Q: How can a minibinder cover the greasy patches of a Staphylococcus aureus SarA/Rot family transcriptional regulator while satisfying the strand edges and charged groups beside them?

The target is: MNDLKSKSNIKLMKRVLTTYELRKYLKKYFCLTLDNYLVLAYLDVFKNDEGKYFMRDIISYIGIDQSRIVKSVKELSKKGYLNKCRDPHCKCQYKNVHK

The starting binder is: DYFDKEYFEASGGKVSKLIKIARYLFRILEIRQDIRDLKELAEETEDEEIIAKLEKTIKILIKKAKELREEFRREYKKLKE

Computed backbone of the complex, before any changes:
């Protein structure tokens, strides 16, 4: 009767291993980490007309360590997925409004 | 809060294309796990009618996974161009 407990644990383990497989293929095909993917998925799920995304909101929603999100955003910026903007004179603000 | 003034502009088209392609990977991996689970069930079951239904479902899932893999390859090739 240990087989039922073993099958339940195996099913859980297989779900965890599927996540590791996804991580492997994200790295292979896109050169992305799982943290990178989570940030990109956030940008797609919460896409808005202004094109503005606040670091605070990304950190709060994803709920992983702040430094990992900051690192991931920096990596994605280098890869051209997003551009960091700041202060009230940010061009991102003008691009969204004047287009 | 020192992040209050930080904004990001996303390349929305680039992000959406990547997420679309990554969803193919996720779906393919899930289907492959479903196939493994159904094969295990079919080996544990003695009822021939149930086994036949499981094998029919497995064939459908294999076909679906192949179709998704081909779509992934086509979209990935486009992204590299």
């Amino acid at each position: 009767m240990n087989d039922l407990k073993s099958k339940s644990n195996i099913k859980l383990m297989k779900r965890v291993l599927t996540t590791y497989e996804l991580r492997k293929y994200l790295k292979k095909y896109f050169c992305l980490t799982l943290d990178n993917y989570l940030v990109l998925a956030y940008l797609d799920v919460f896409k808005n007309d202004e094109g503005k995304y606040f670091m605070r909101d990304i950190i709060s929603y994803i709920g992983i360590d702040q430094s990992r999100i900051v690192k991931s955003v920096k990596e994605l910026s280098k890869k051209g997925y997003l551009n960091k903007c700041r202060d009230p004179h940010c061009k991102c603000q003008y691009k969204n409004v004047h287009k | 809060d020192y992040f209050d003034k930080e904004y990001f502009e996303a390349s929305g088209g680039k992000v959406s294309k990547l997420i679309k392609i990554a969803r193919y990977l996720f779906r393919i991996l899930e289907i492959r796990q479903d196939i493994r689970d159904l094969k295990e069930l079919a080996e544990e079951t003695e009822d021939e009618e149930i086994i036949a239904k499981l094998e029919k479902t497995i064939k459908i899932l294999i076909k679906k996974a192949k179709e998704l893999r081909e779509e992934f390859r086509r979209e990935y090739k486009k992204l590299k161009e």

A: It pairs a short strand with the target's strands and lays two helices against the helical surface. All structures and outcomes here are computed, so each verdict reflects a modelled interface and no experiment.

Q: The first round is S16T. Binder Ser16, in the first helix, hydrogen-bonds to target Lys47. What happens?

A: Predicted affinity holds level, so the starting design remains the baseline, the best so far. Threonine only grazes target Asp44 and Lys47, suggesting that bond matters little.

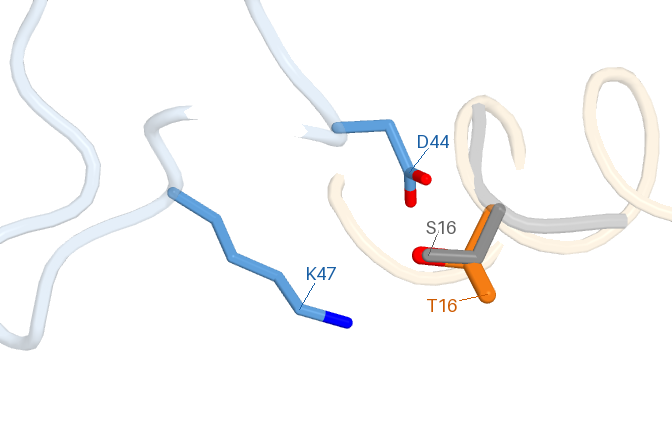
S16T beside target Asp44 and Lys47, with the old side chain gray, the new orange and target residues blue. Each close-up shows one of several predicted models, with close polar atoms joined by dashes; the description keeps to bonds found in a majority of the models.

Q: And D4G, where a loop aspartate brushes target Arg56?

A: It is predicted to be tolerated. Glycine's backbone hydrogen-bonds to Arg56, without evident benefit.

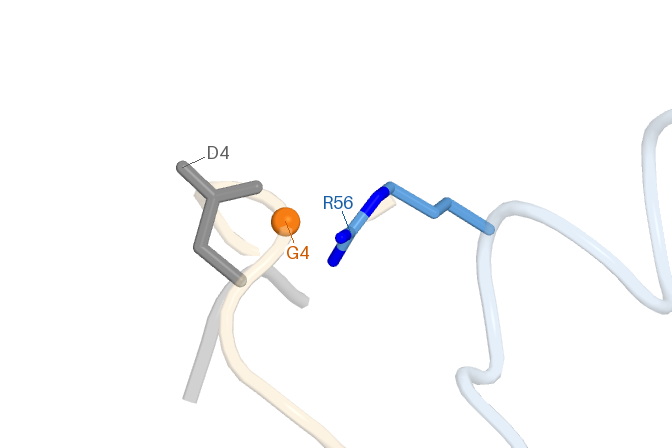
D4G beside target Arg56.

Q: What about I21R? This helix isoleucine rests on target Phe30.

A: The prediction is essentially unchanged. Arginine keeps the contact, probably through its hydrocarbon stem.

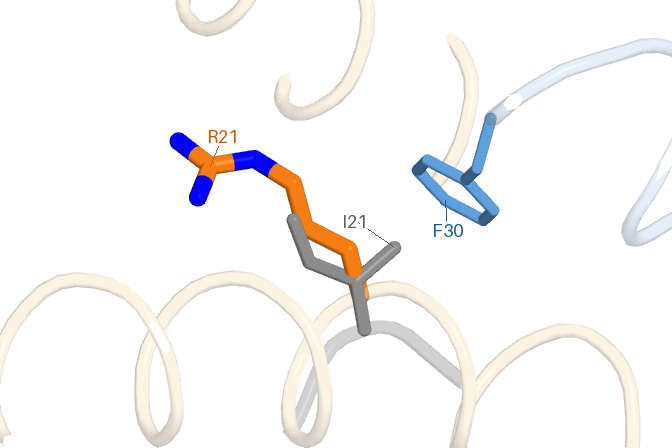
I21R beside target Phe30.

Q: G12Q replaces a glycine with no stable contact, at the start of the first helix. What follows?

A: Predicted affinity rises, and this becomes the baseline. Glutamine lies against target Lys47 and hydrogen-bonds to Tyr53 and the Leu43 backbone. Its amide likely reaches partners that glycine cannot.

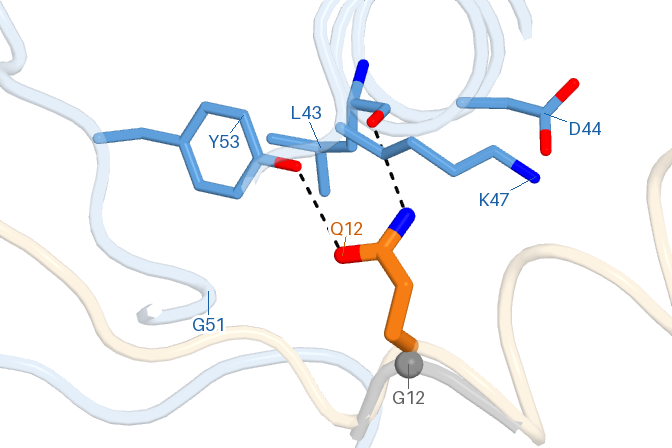
G12Q among target Leu43, Lys47 and Tyr53.

Q: What of F3M with L29N? Loop Phe3 covers target Met55, Ile59, Gln66 and Val70; helix Leu29 meets target Glu21, Leu22 and Tyr25.

A: The pair is predicted to be neutral. Methionine keeps only Met55, and asparagine scarcely reaches the target. A new salt bridge from binder Arg36 to target Glu21 may compensate.

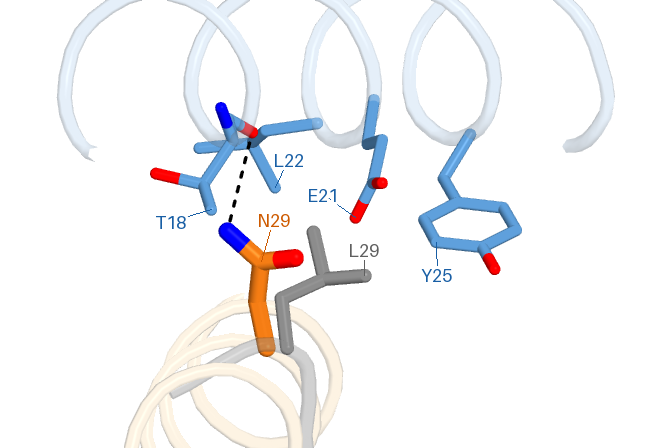
L29N near target Thr18, Glu21, Leu22 and Tyr25.

Q: Next come L18F and L79F, one in each helix. Both leucines touch target Phe30, and Leu18 also meets Leu32, Leu40 and Tyr81.

A: They bring a predicted gain, and both join the baseline. Phe18 adds target Leu26 and Tyr37, while Phe79 stays on Phe30. Larger rings plausibly fill this hydrophobic patch better, though neither substitution is tested alone.

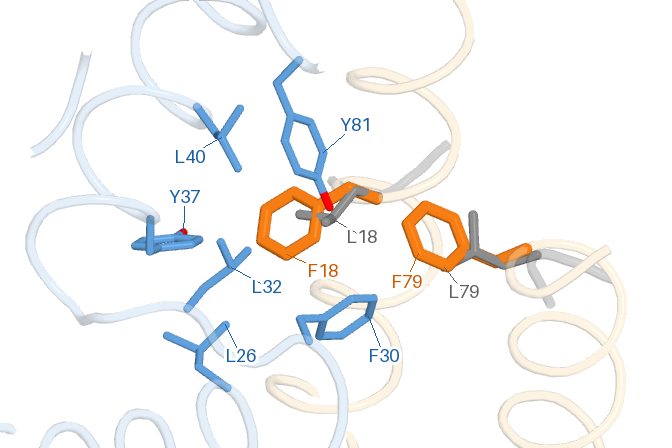
L18F and L79F with target Leu26, Phe30 and Tyr37.

Q: How about F3Y, I19R and L29A? Phe3 covers the target's Met55 patch, helix Ile19 touches Asp44, and Leu29 sits around Leu22.

A: Predicted affinity falls. Tyrosine keeps the patch, and alanine nearly loses contact. Arginine gains a salt bridge to target Asp44 and a hydrogen bond to Tyr37. Lost hydrophobic packing may outweigh those bonds, but the blame cannot be assigned.

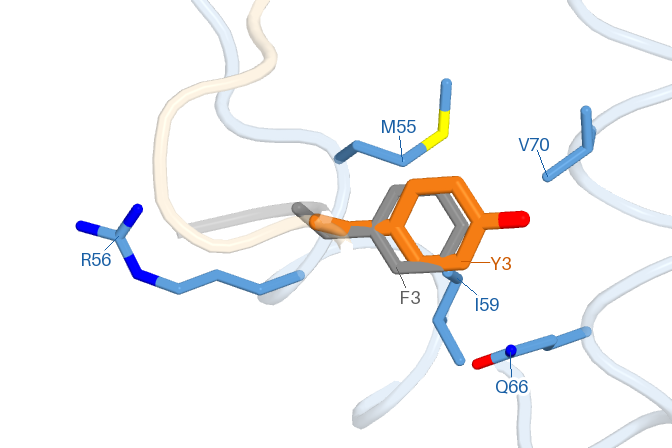
F3Y among target Met55, Ile59, Gln66 and Val70.

Q: And F18W, I19N and Y76M? Phe18 fills the target's Phe30 patch, Ile19 touches Asp44, and second-helix Tyr76 contacts Tyr29 and Phe30, hydrogen-bonding to the Tyr29 backbone.

A: The predicted loss is large. Tryptophan misses target Leu26, methionine drops the backbone bond, and asparagine hydrogen-bonds to Asp44. An oversized ring, a polar residue at 19 and the missing hydroxyl could each contribute.

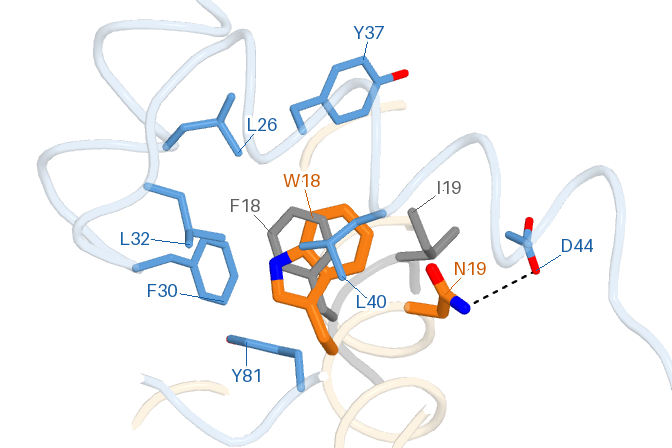
F18W and I19N with target Leu26, Phe30 and Asp44.

Q: What about Y7S with K80M? Strand Tyr7 touches target Lys52, Phe54, Cys85 and Asp87; binder Lys80 has no regular partner.

A: Predicted affinity stays about the same. Serine retains Lys52, Phe54 and the backbone pairing with Cys85, which may matter more than the ring. Methionine merely skims target Tyr29.

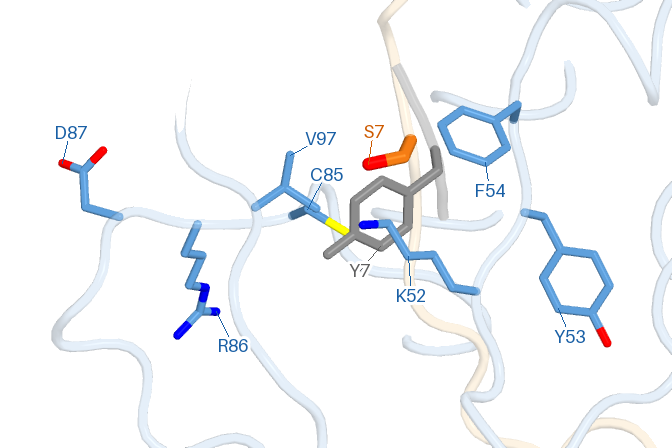
Y7S near target Lys52, Phe54 and Cys85.

Q: Now F8L, E9K and R23L. In the strand, Phe8 contacts target Met55, Val73, Leu82 and Lys84, and Glu9 pairs with Asn83. Helix Arg23 forms a salt bridge with target Asp44.

A: The combination is predicted to be advantageous and becomes the baseline. Leu8 adds target Ile58, Lys9 adds Lys52 and a hydrogen bond to the Glu50 backbone, and Leu23 makes no lasting contact. A better-fitting strand may outweigh the lost bridge, although no single substitution can be credited.

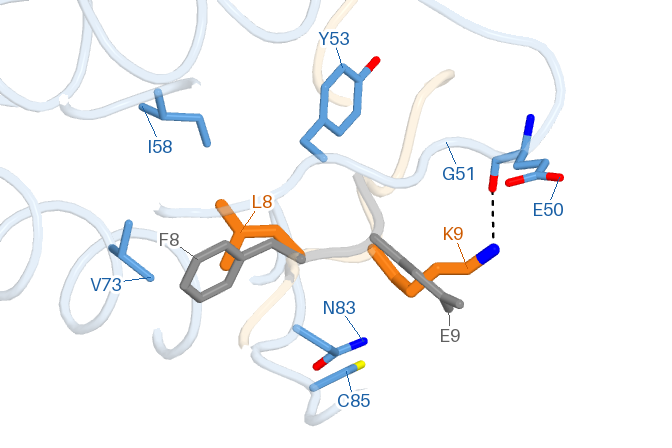
F8L and E9K with target Glu50, Ile58 and Asn83.

Q: What do D1N and F3Y do? Binder Asp1 has no stable partner, and Phe3 covers the target's Met55 patch.

A: They make little predicted difference. Asparagine stays free and tyrosine covers much the same surface, so its hydroxyl seems to add nothing.

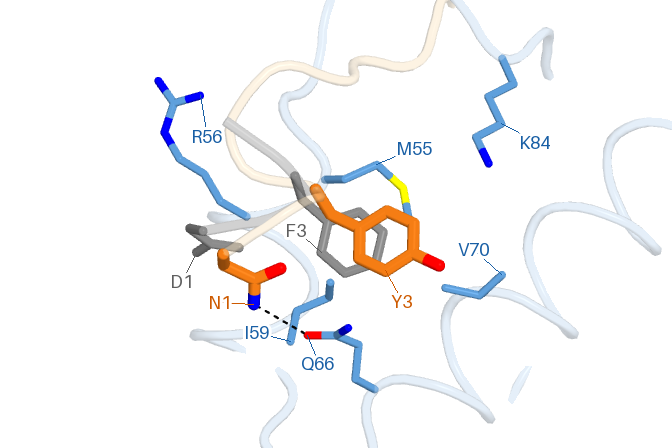
F3Y and D1N with target Met55, Ile59 and Val70.

Q: And Y2D, at a loop tyrosine without steady contacts?

A: It is predicted to be neutral. Aspartate forms a salt bridge with target Arg86, perhaps too exposed to water to help.

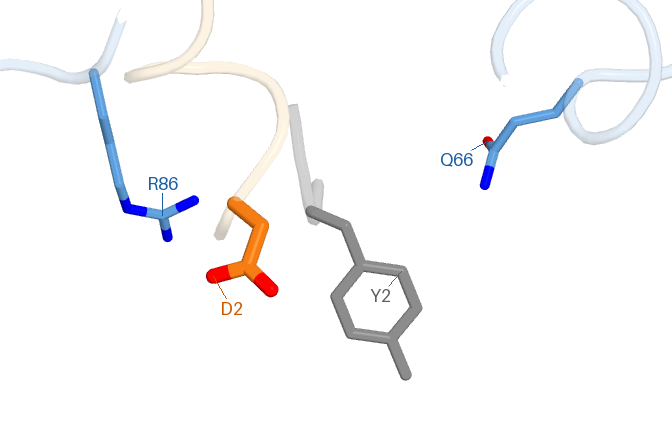
Y2D with target Gln66 and Arg86.

Q: How about L8H, K9E and Q33E? Leu8 occupies the target's Val73 pocket, Lys9 bonds to the Glu50 backbone, and helix Gln33 touches target Lys14.

A: The set is predicted to be damaging. Histidine loses target Met55 and Ile58, and Glu9 loses the Glu50 bond. Those losses likely outweigh the new salt bridge from Glu33 to target Lys14.

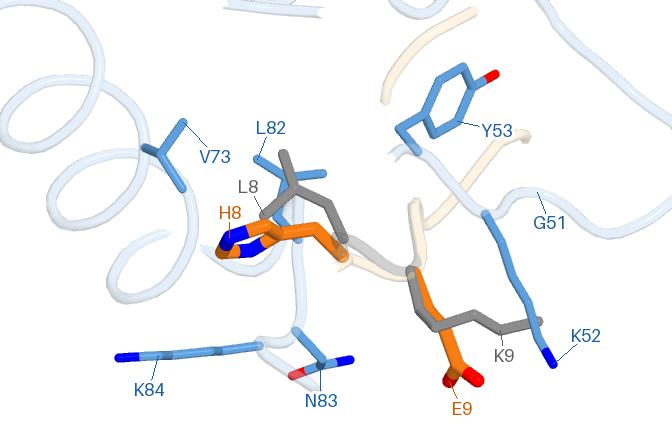
L8H and K9E with target Lys52, Val73 and Leu82.

Q: What of Y7T, L8K and I21T? Tyr7 pairs with target Cys85, Leu8 fills its pocket, and Ile21 meets target Phe30.

A: There is a predicted loss. Thr7 gives up the pairing, Lys8 loses target Ile58, Leu82 and Lys84, and Thr21 keeps Phe30. Charge in a greasy pocket and a loosened strand are both plausible causes.

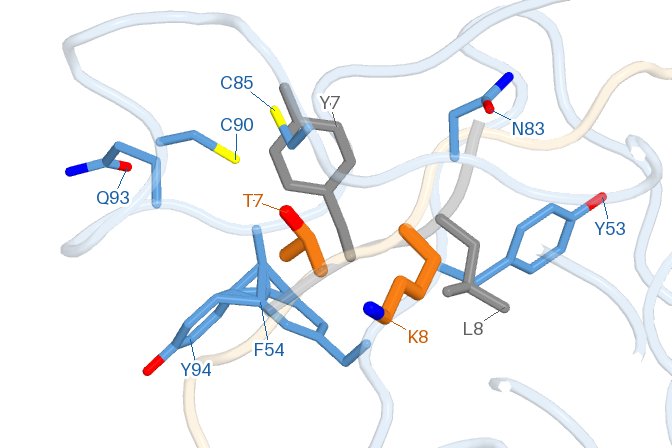
L8K and Y7T with target Tyr53, Phe54 and Cys85.

Q: And R32K, where a helix arginine hydrogen-bonds to target Tyr25?

A: Predicted affinity holds steady. Lysine instead forms a salt bridge with target Glu21, apparently an even trade.

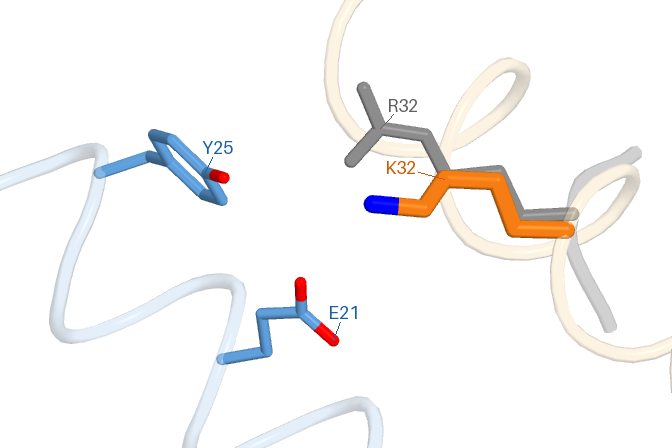
R32K with target Glu21 and Tyr25.

Q: What does L8W do in the pocket lined by target Met55, Ile58, Val73 and Leu82?

A: It is predicted to be tolerated. Tryptophan exchanges Ile58 for target Asn83, while binder Phe3 loses much of its packing. The pocket seems to accept hydrophobic residues of different sizes.

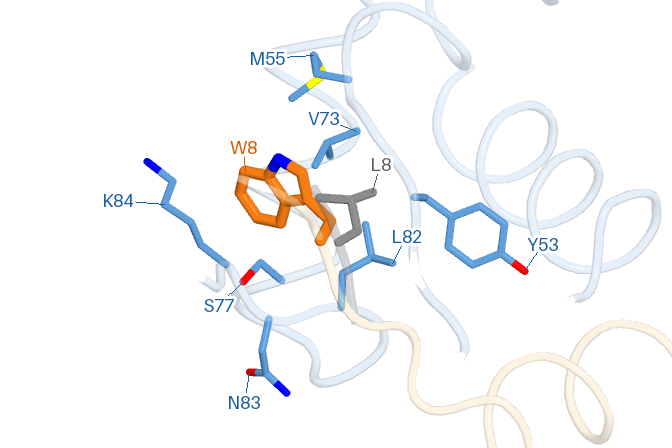
L8W among target Met55, Val73, Leu82 and Asn83.

Q: Then D1E, E6N and I19P? Asp1 is free, strand Glu6 pairs with target Met55, and Ile19 touches target Ala41 and Asp44.

A: Predicted affinity falls sharply. Glu1 stays free, Asn6 keeps the pairing, and Pro19 retains only Asp44. Proline lacks the backbone hydrogen a helix needs, making it the likeliest cause, though it is not isolated.

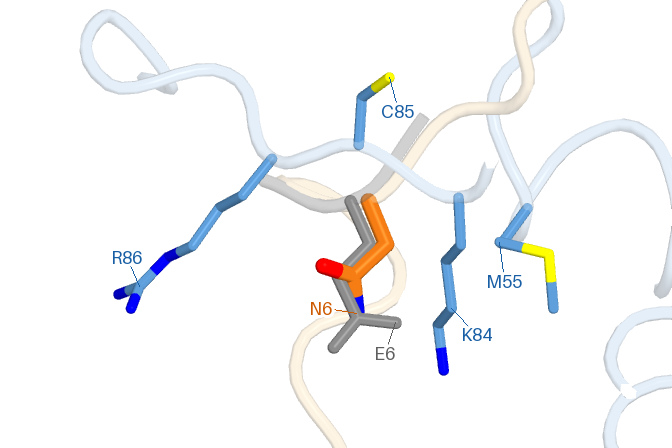
E6N near target Met55 and Lys84.

Q: What about F3Y with K5T? Phe3 covers the target's Met55 patch; loop Lys5 touches target Cys90 and pairs with the Asp87 backbone.

A: The prediction hardly moves. Threonine keeps both contacts, while tyrosine leaves the patch, suggesting that this packing is dispensable.

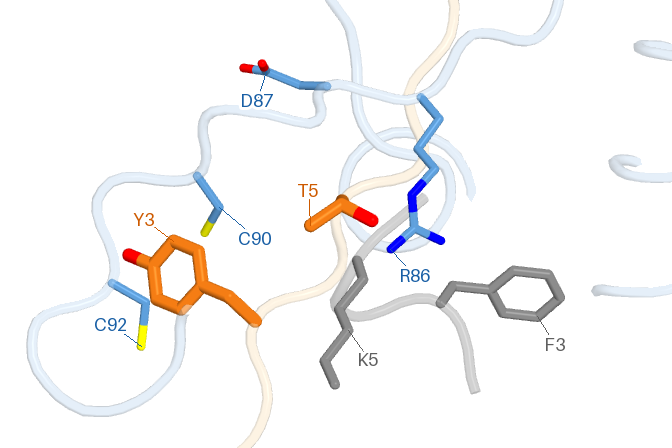
F3Y and K5T near target Asp87 and Cys90, with the old binder overlaid on the new pose.

Q: Which design comes out best?

A: The baseline carrying F8L, E9K, G12Q, L18F, R23L and L79F, with a large predicted gain over the start and a confidently modelled interface.

Its sequence is: DYFDKEYLKASQGKVSKFIKIALYLFRILEIRQDIRDLKELAEETEDEEIIAKLEKTIKILIKKAKELREEFRREYKKFKE

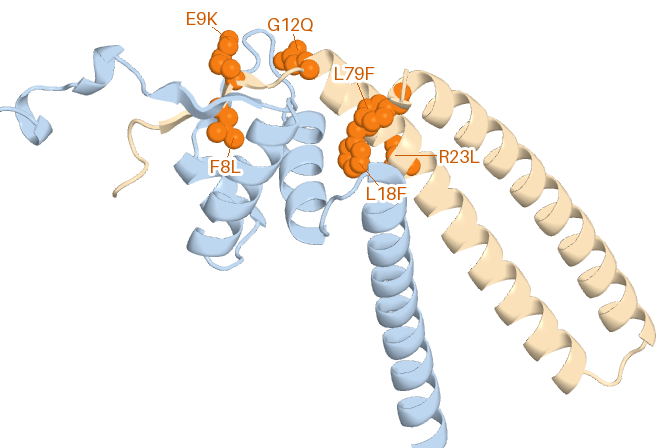
The final complex, with the target pale blue, the binder pale orange and substituted side chains as orange spheres.

Q: So what does this target want from a binder?

A: The predictions favor a backbone-paired strand with a hydrophobic residue at binder position 8 and, less certainly, lysine at 9. They favor glutamine at 12 to reach the target's backbone, and phenylalanines at 18 and 79, alongside Tyr76, around target Phe30. Only the glutamine's benefit is shown alone.

Judging from combined substitutions, they disfavor polar or charged residues at 8 and 19, proline at 19, and perhaps tryptophan at 18. The opening loop is permissive, and an extra peripheral salt bridge brings no clear predicted gain.